Client: The target is a micrococcal nuclease-like nuclease from Leptolyngbya sp. Heron Island J.

Target sequence: MIGLVAISPKLFSKQINAAIDAAAGGQNTEWYRVLEGSIYDGDTLRVERGDQELKIRFCGTDSPEIEQPGGIEARDHLRSLVAQGDGAIGVVPIEKDRYGRTVADLFVIRPDGSEIHLNSQMVMDGMAYHYKKYSGSCPQPDVLVRAEEIAKERLAGVWAIPNTQYPWNYRKKNR

Starting minibinder: EELTKEELKEILKELEEELEELKEQYEEIRKELLSMMGSGDKEEIEKALQAVATAFMYQRVKIKLEMDYVEQQLEAME

Co-folded model of the target and the binder:
Amino acid sequence: MIGLVAISPKLFSKQINAAIDAAAGGQNTEWYRVLEGSIYDGDTLRVERGDQELKIRFCGTDSPEIEQPGGIEARDHLRSLVAQGDGAIGVVPIEKDRYGRTVADLFVIRPDGSEIHLNSQMVMDGMAYHYKKYSGSCPQPDVLVRAEEIAKERLAGVWAIPNTQYPWNYRKKNR
Amino acid sequence: EELTKEELKEILKELEEELEELKEQYEEIRKELLSMMGSGDKEEIEKALQAVATAFMYQRVKIKLEMDYVEQQLEAME
């Protein structure tokens, strides 16, 4: 239940409480700096705030391994998206995995104030797959489903590469 | 089946209106929460501000994802 905030419903109007309830249990965004040089693939990175450092795993996505077709492109694409936030990154922490990584949704804010939801953007651009096995805990897995539908229809990224494997299958066969 | 260019433009307009309505709704709620800072529990109000901000970011993501898709379809027709 990482990211769930205890809020007193009697304090606020019905409109406010309805808005909080609509957002999957009142999760909060925590703002960090992306640790420079920490992006080596399309689904992990490290962030820092003061003396706190977190290893992040993107909720609900799985990018090609760096050795797979599309892996370098996914890494470079993530670096490009993060750069649009000038090093600032919003983290919605969801849980810790068994490797100590924080599984999270991630946001950057562009200079014009628009936001990028990195998880769905990577999927929509064909730089990551929706990892259905692990997306049940994500706040909005339906956004990942839709992003992947769009990526497939557009033949974006990995969907344009013939004979490629899902990263979870690649890992099994090449261990 | 296939949407026309005119139908796509109408969908885009509706999505833009929906996004603007979300921005207005968010600002109304944000103003209400901020107006309570002088008389309420500051910690609870700050937590609510953060939760509401996060909730509205997720809602905007859904709309923007569809807008981007419609815009790309329109560009492909030109």

All structures and binding effects here are model predictions, not experimental findings.

The first variant has proline in place of Glu44, which only grazes the target, and phenylalanine in place of Tyr69, which lies against the target's Ile150 and hydrogen-bonds to its Glu153. Does that raise, lower or preserve binding?

Consultant: It is predicted to preserve it, and the starting design stays. Pro44 meets the target's Leu11. Phe69 lacks the hydroxyl for the hydrogen bond but rests on the target's Ile150, Glu153 and Arg154, so the ring may matter more than the hydroxyl.

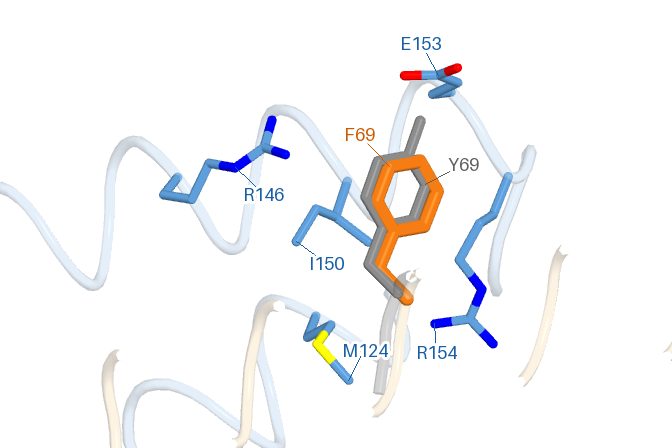
Phenylalanine in place of Tyr69 near the target's Ile150, Glu153 and Arg154, with the old side chain gray, the new one orange and target residues blue. Only one of the repeated predictions is pictured each time, with dashes for its possible hydrogen bonds; a bond that most other predictions lack is treated as absent in the text.

Client: Is binding preserved, improved or reduced with alanine in place of Met57 and methionine in place of Glu66? Met57 lies on the target's Thr29 and Phe107, and Glu66 forms a salt bridge with its Arg146.

Consultant: Greatly reduced, the predictions say. Ala57 reaches only the target's Phe107, and Met66 touches its Arg146 without pairing charges. Lost packing, the lost salt bridge or both could be responsible.

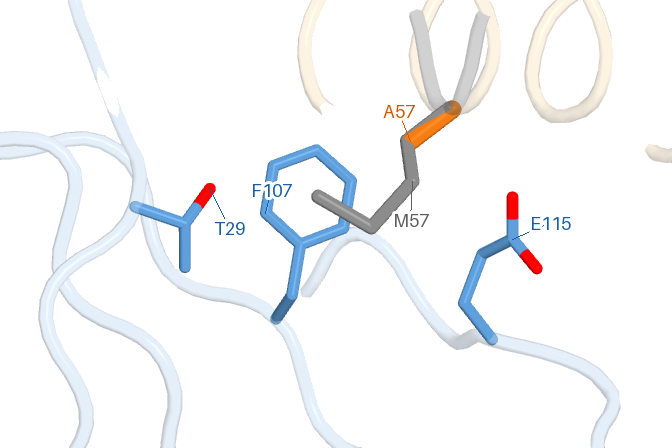
Alanine in place of Met57, with the target's Thr29, Phe107 and Glu115.

Client: Take arginine in place of Lys47, which brushes the target's Asn28, and valine in place of Leu65, which sits against its Met124, Arg146, Ala147 and Ile150. Does the hold weaken?

Consultant: No, the modelled hold becomes firmer, making this the best design so far. Arg47 remains peripheral, while Val65 contacts the target's Met124, Val143 and Arg146. The binder's Gln72 and Gln73 gain hydrogen bonds to the target's Glu153, though Tyr69 loses its own. The smaller valine may let the helix settle differently, but neither substitution appears alone.

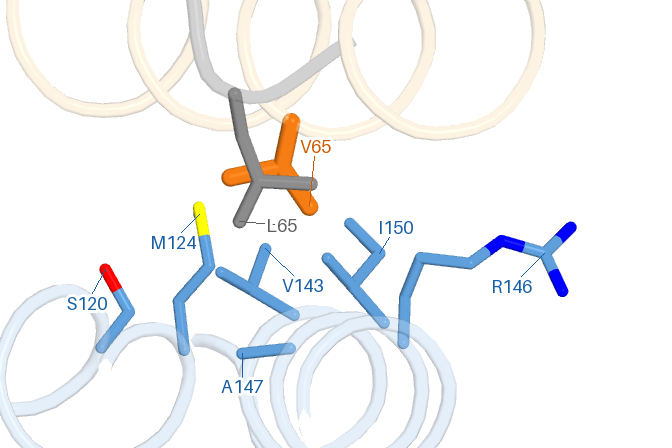
Valine in place of Leu65, among the target's Met124, Val143, Arg146, Ala147 and Ile150.

Client: On that design, can I order leucine in place of Met36 and glutamate in place of Gln72 without losing binding? Met36 touches the target's Phe12, and Gln72 hydrogen-bonds to its Glu153, Arg154 and Ile150 backbone.

Consultant: No, predicted binding drops. Leu36 keeps the contact with the target's Phe12. Glu72 forms a salt bridge with its Arg154 but loses the bonds to Ile150 and Glu153. Glutamine can donate hydrogen bonds where a charged glutamate cannot, which may explain the loss.

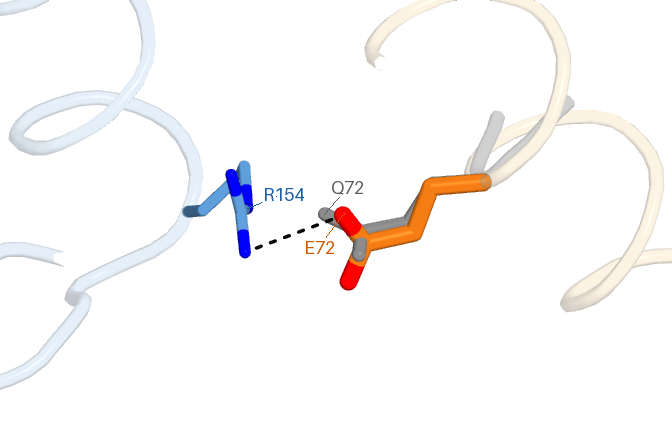
Glutamate in place of Gln72 beside the target's Arg154, with the old binder laid onto the new pose.

Client: Should I expect isoleucine in place of Met57 and asparagine in place of Lys64 to leave binding intact, or change it? Met57 now spans the target's Thr29, Phe107 and Glu115, and Lys64 pairs with that glutamate.

Consultant: Expect a change for the worse. Ile57 no longer reaches the target's Thr29, and the short, neutral Asn64 hardly meets its Glu115. Reach and positive charge both plausibly count here.

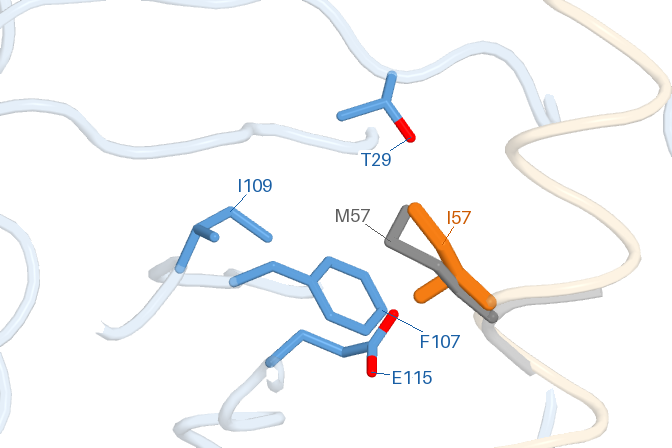
Isoleucine in place of Met57, with the target's Thr29, Phe107, Ile109 and Glu115.

Client: Tell me whether glutamine in place of Arg47 and leucine in place of Ala48 raise, lower or preserve binding. Arg47 skims the target's Asn28, and Ala48 rests on its Ile20.

Consultant: They preserve it in the model, and neither is kept. Gln47 still skims the target's Asn28 and Leu48 still rests on its Ile20, suggesting that this edge tolerates different side chains.

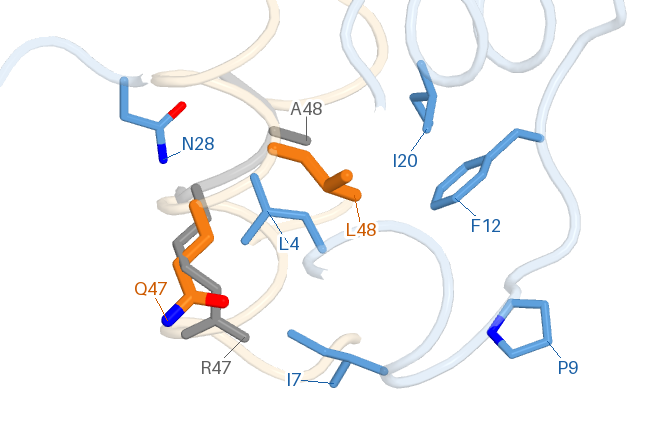
Glutamine in place of Arg47 and leucine in place of Ala48, near the target's Phe12, Ile20 and Asn28.

Client: Is binding preserved, improved or reduced with aspartate in place of Glu32 and isoleucine in place of Val61? Glu32 hydrogen-bonds to the target's Ser13 and touches its Ile16, while Val61 sits on its His117.

Consultant: Sharply reduced, by prediction. Asp32 loses the hydrogen bond, probably because it is shorter. Ile61 adds contacts with the target's Phe107 and Glu115, but touching more need not mean fitting better. The contacts don't readily explain so large a drop.

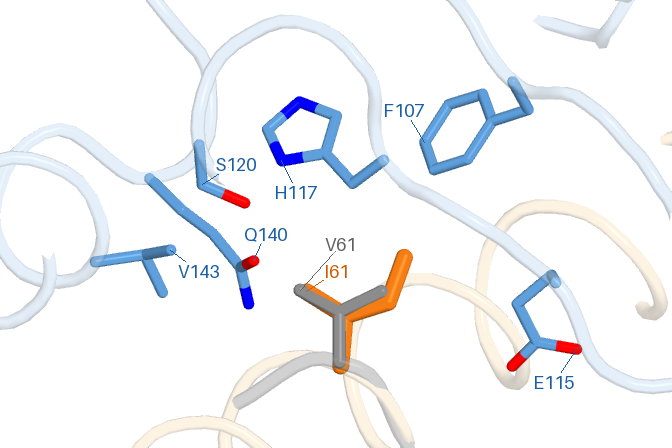
Isoleucine in place of Val61, with the target's Phe107, Glu115 and His117.

Client: Does the hold weaken with methionine in place of Glu44 and aspartate in place of Glu66? Glu44 grazes the target's Ser8 and Phe12, and Glu66 pairs with its Arg146.

Consultant: Yes, the computed hold is reduced. Met44 finds no lasting contact, and the binder's Glu32 slips off the target's Ile16. Asp66 keeps the salt bridge, so the cause is unclear.

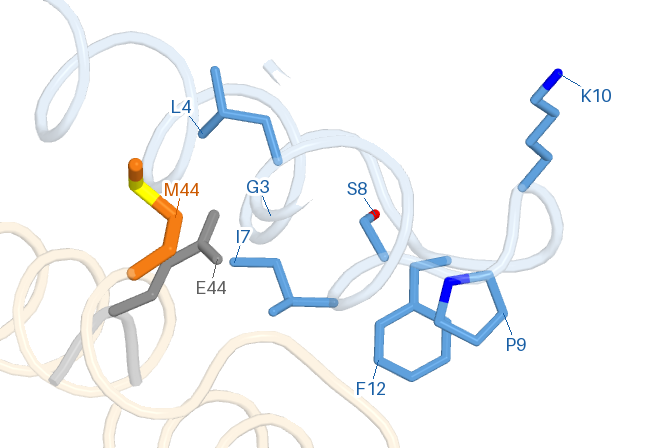
Methionine in place of Glu44, near the target's Ser8, Pro9 and Phe12.

Client: Can I safely order aspartate in place of Glu32 with asparagine in place of Arg60? Glu32 meets the target's Ser13 and Ile16, and Arg60 lies along its Glu115 in a salt bridge.

Consultant: No, binding is predicted to fall. Asp32 has no stable contact, and Asn60 offers the target's Glu115 only a hydrogen bond. Both variants with Asp32 lose the bond to the target's Ser13, hinting that glutamate's length is useful.

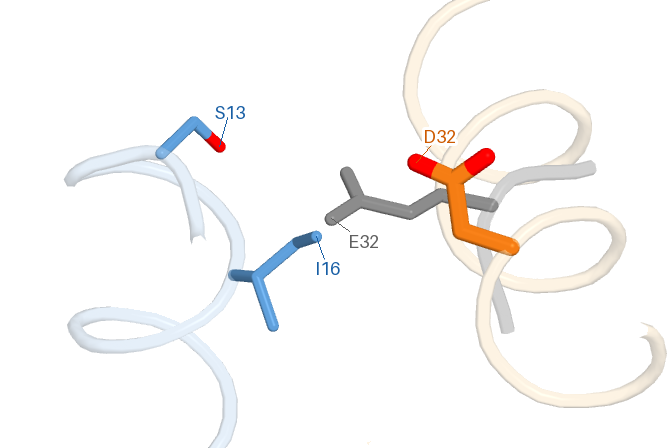
Aspartate in place of Glu32, with the target's Ser13 and Ile16.

Client: Should I expect isoleucine in place of Val61 with aspartate in place of Gln72 to change binding? The valine touches the target's His117, and the glutamine bonds to its Ile150, Glu153 and Arg154.

Consultant: Yes, the prediction changes for the worse. Ile61 contacts the target's Phe107, His117 and Val143, while Asp72 has only a salt bridge to its Arg154. Crowding at 61 or lost hydrogen bonds at 72 could each contribute.

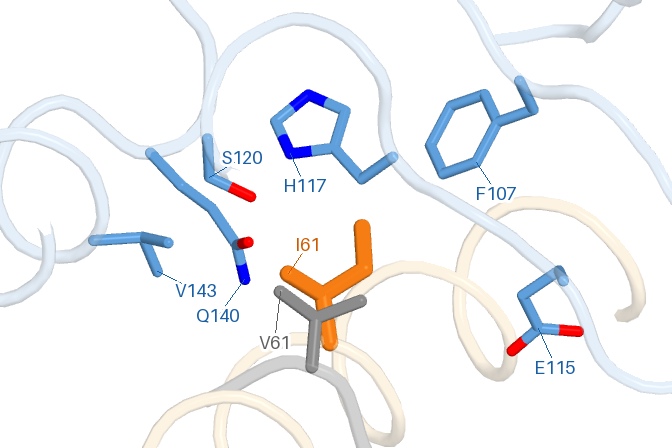
Isoleucine in place of Val61, with the target's Phe107, His117 and Val143.

Client: Now pair aspartate in place of Gln72 with serine in place of Ala51, whose backbone hydrogen-bonds to the target's Asn28. Is binding raised, lowered or preserved?

Consultant: Lowered, in the model. Ser51 keeps that bond, adds others to the target's Asn28 and Gly26 backbone, and touches its Ile20. Asp72 again pairs only with the target's Arg154. Every variant with an acid at 72 fares worse, which casts suspicion there, perhaps because the target's Glu153 repels it.

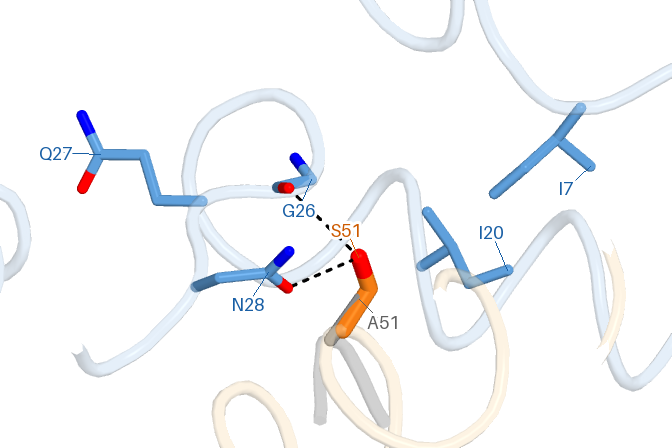
Serine in place of Ala51, with the target's Ile20, Gly26 and Asn28.

Client: Is binding preserved, improved or reduced with tyrosine in place of Thr54 and isoleucine in place of Gln72? Thr54 hydrogen-bonds to the side chain and backbone of the target's Thr29, and Gln72 has the bonds we discussed.

Consultant: Predicted binding is heavily reduced, and the binder shifts on the target. Tyr54 lies against the target's Ala23 and Val92, and Ile72 merely touches its Arg154. Both positions lose their hydrogen bonds, and the bulky ring may push the helix out of place.

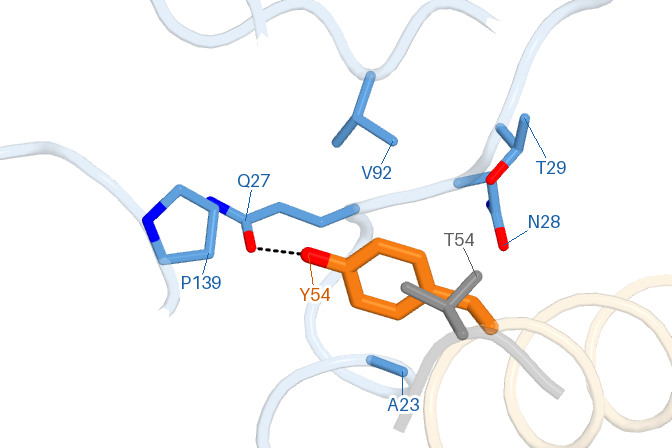
Tyrosine in place of Thr54, with the target's Ala23, Thr29 and Val92.

Client: Does the hold weaken with serine in place of Leu22, which has no regular target contact, and valine in place of Asp68, which touches the target's Met124?

Consultant: No, it is predicted to strengthen, and this becomes the best design so far. Ser22 stays out of the interface, while Val68 packs against the target's Met124 and Ile150. The binder's Lys64 also gains a hydrogen bond to the backbone of the target's Glu115. A nonpolar side chain probably suits that hydrophobic patch better than a charge, although serine's share cannot be separated.

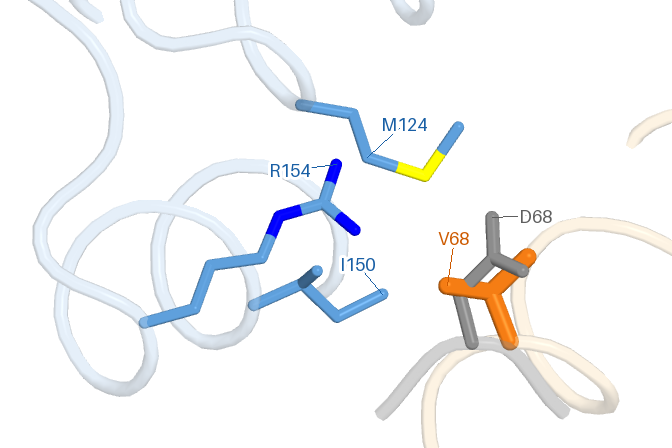
Valine in place of Asp68, with the target's Met124, Ile150 and Arg154.

Client: Building on that, can I order alanine in place of Glu28 and arginine in place of Lys62 without losing binding? Glu28 makes no steady contact, while Lys62 pairs with the target's Asp142 and touches its Val143.

Consultant: Yes, predicted binding holds steady, though neither substitution is carried forward. Ala28 makes no contact either. Arg62 stays on the target's Val143 but loses the salt bridge, which may therefore be dispensable.

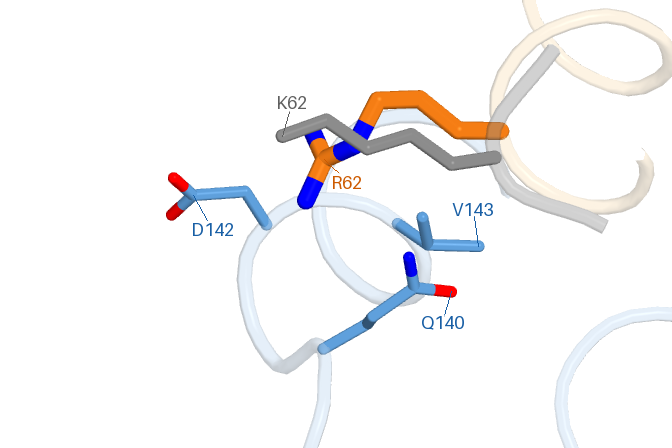
Arginine in place of Lys62, with the target's Gln140, Asp142 and Val143.

Client: Should I expect asparagine in place of Gln25 and lysine in place of Ala76 to leave binding intact? Gln25 brushes the target's Gln15, and Ala76 has no lasting contact.

Consultant: Yes, it stays about the same in the model, so neither is kept. Asn25 loses its faint contact, and Lys76 forms a salt bridge with the target's Glu153. Such a pairing at the rim may add little because water competes for both charges.

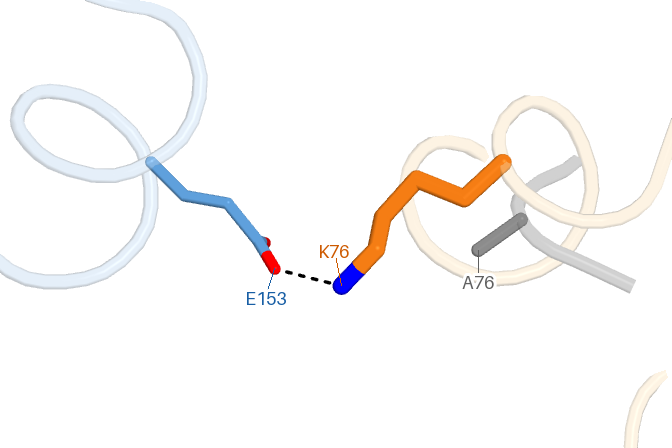
Lysine in place of Ala76, with the target's Glu153.

Client: Which design comes out best?

Consultant: The one with serine in place of Leu22, arginine in place of Lys47, valine in place of Leu65 and valine in place of Asp68. It is predicted to bind far better than the start, with a confidently modelled interface.

Its sequence is: EELTKEELKEILKELEEELEESKEQYEEIRKELLSMMGSGDKEEIERALQAVATAFMYQRVKIKVEMVYVEQQLEAME

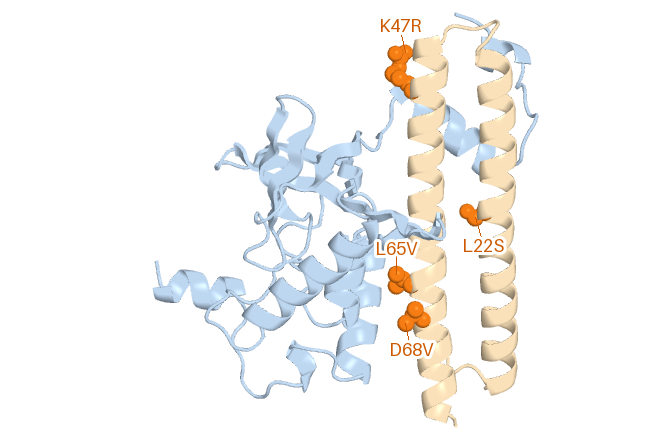
The whole final complex, with the target pale blue, the binder pale orange and side chains that differ from the start as orange spheres.

Client: What does this target want from a binder?

Consultant: The predictions favor an interface carried mainly by the binder's second helix. Compact nonpolar valines suit positions 61, 65 and 68, facing the target's Phe107, His117, Met124, Val143 and Ile150. Long, flexible Met57 reaches across its Thr29 and Phe107. Tyr58, never varied, bonds to the target's Asp105 and lies on its Phe107 and Pro139, while an aromatic ring at 69 covers its Ile150.

Around that core, they favor small, polar Thr54 against the target's Thr29 and neutral Gln72 bonding to its Ile150 backbone and Glu153. Long positive side chains at 60 and 64 pair with the target's Glu115, and Glu66 pairs with its Arg146.

They argue against bulk at 54, isoleucine at 61, an acid or isoleucine at 72, and shorter side chains at 32, 57, 60, 64 and 66. Since substitutions come in pairs, each of these individual preferences remains an inference.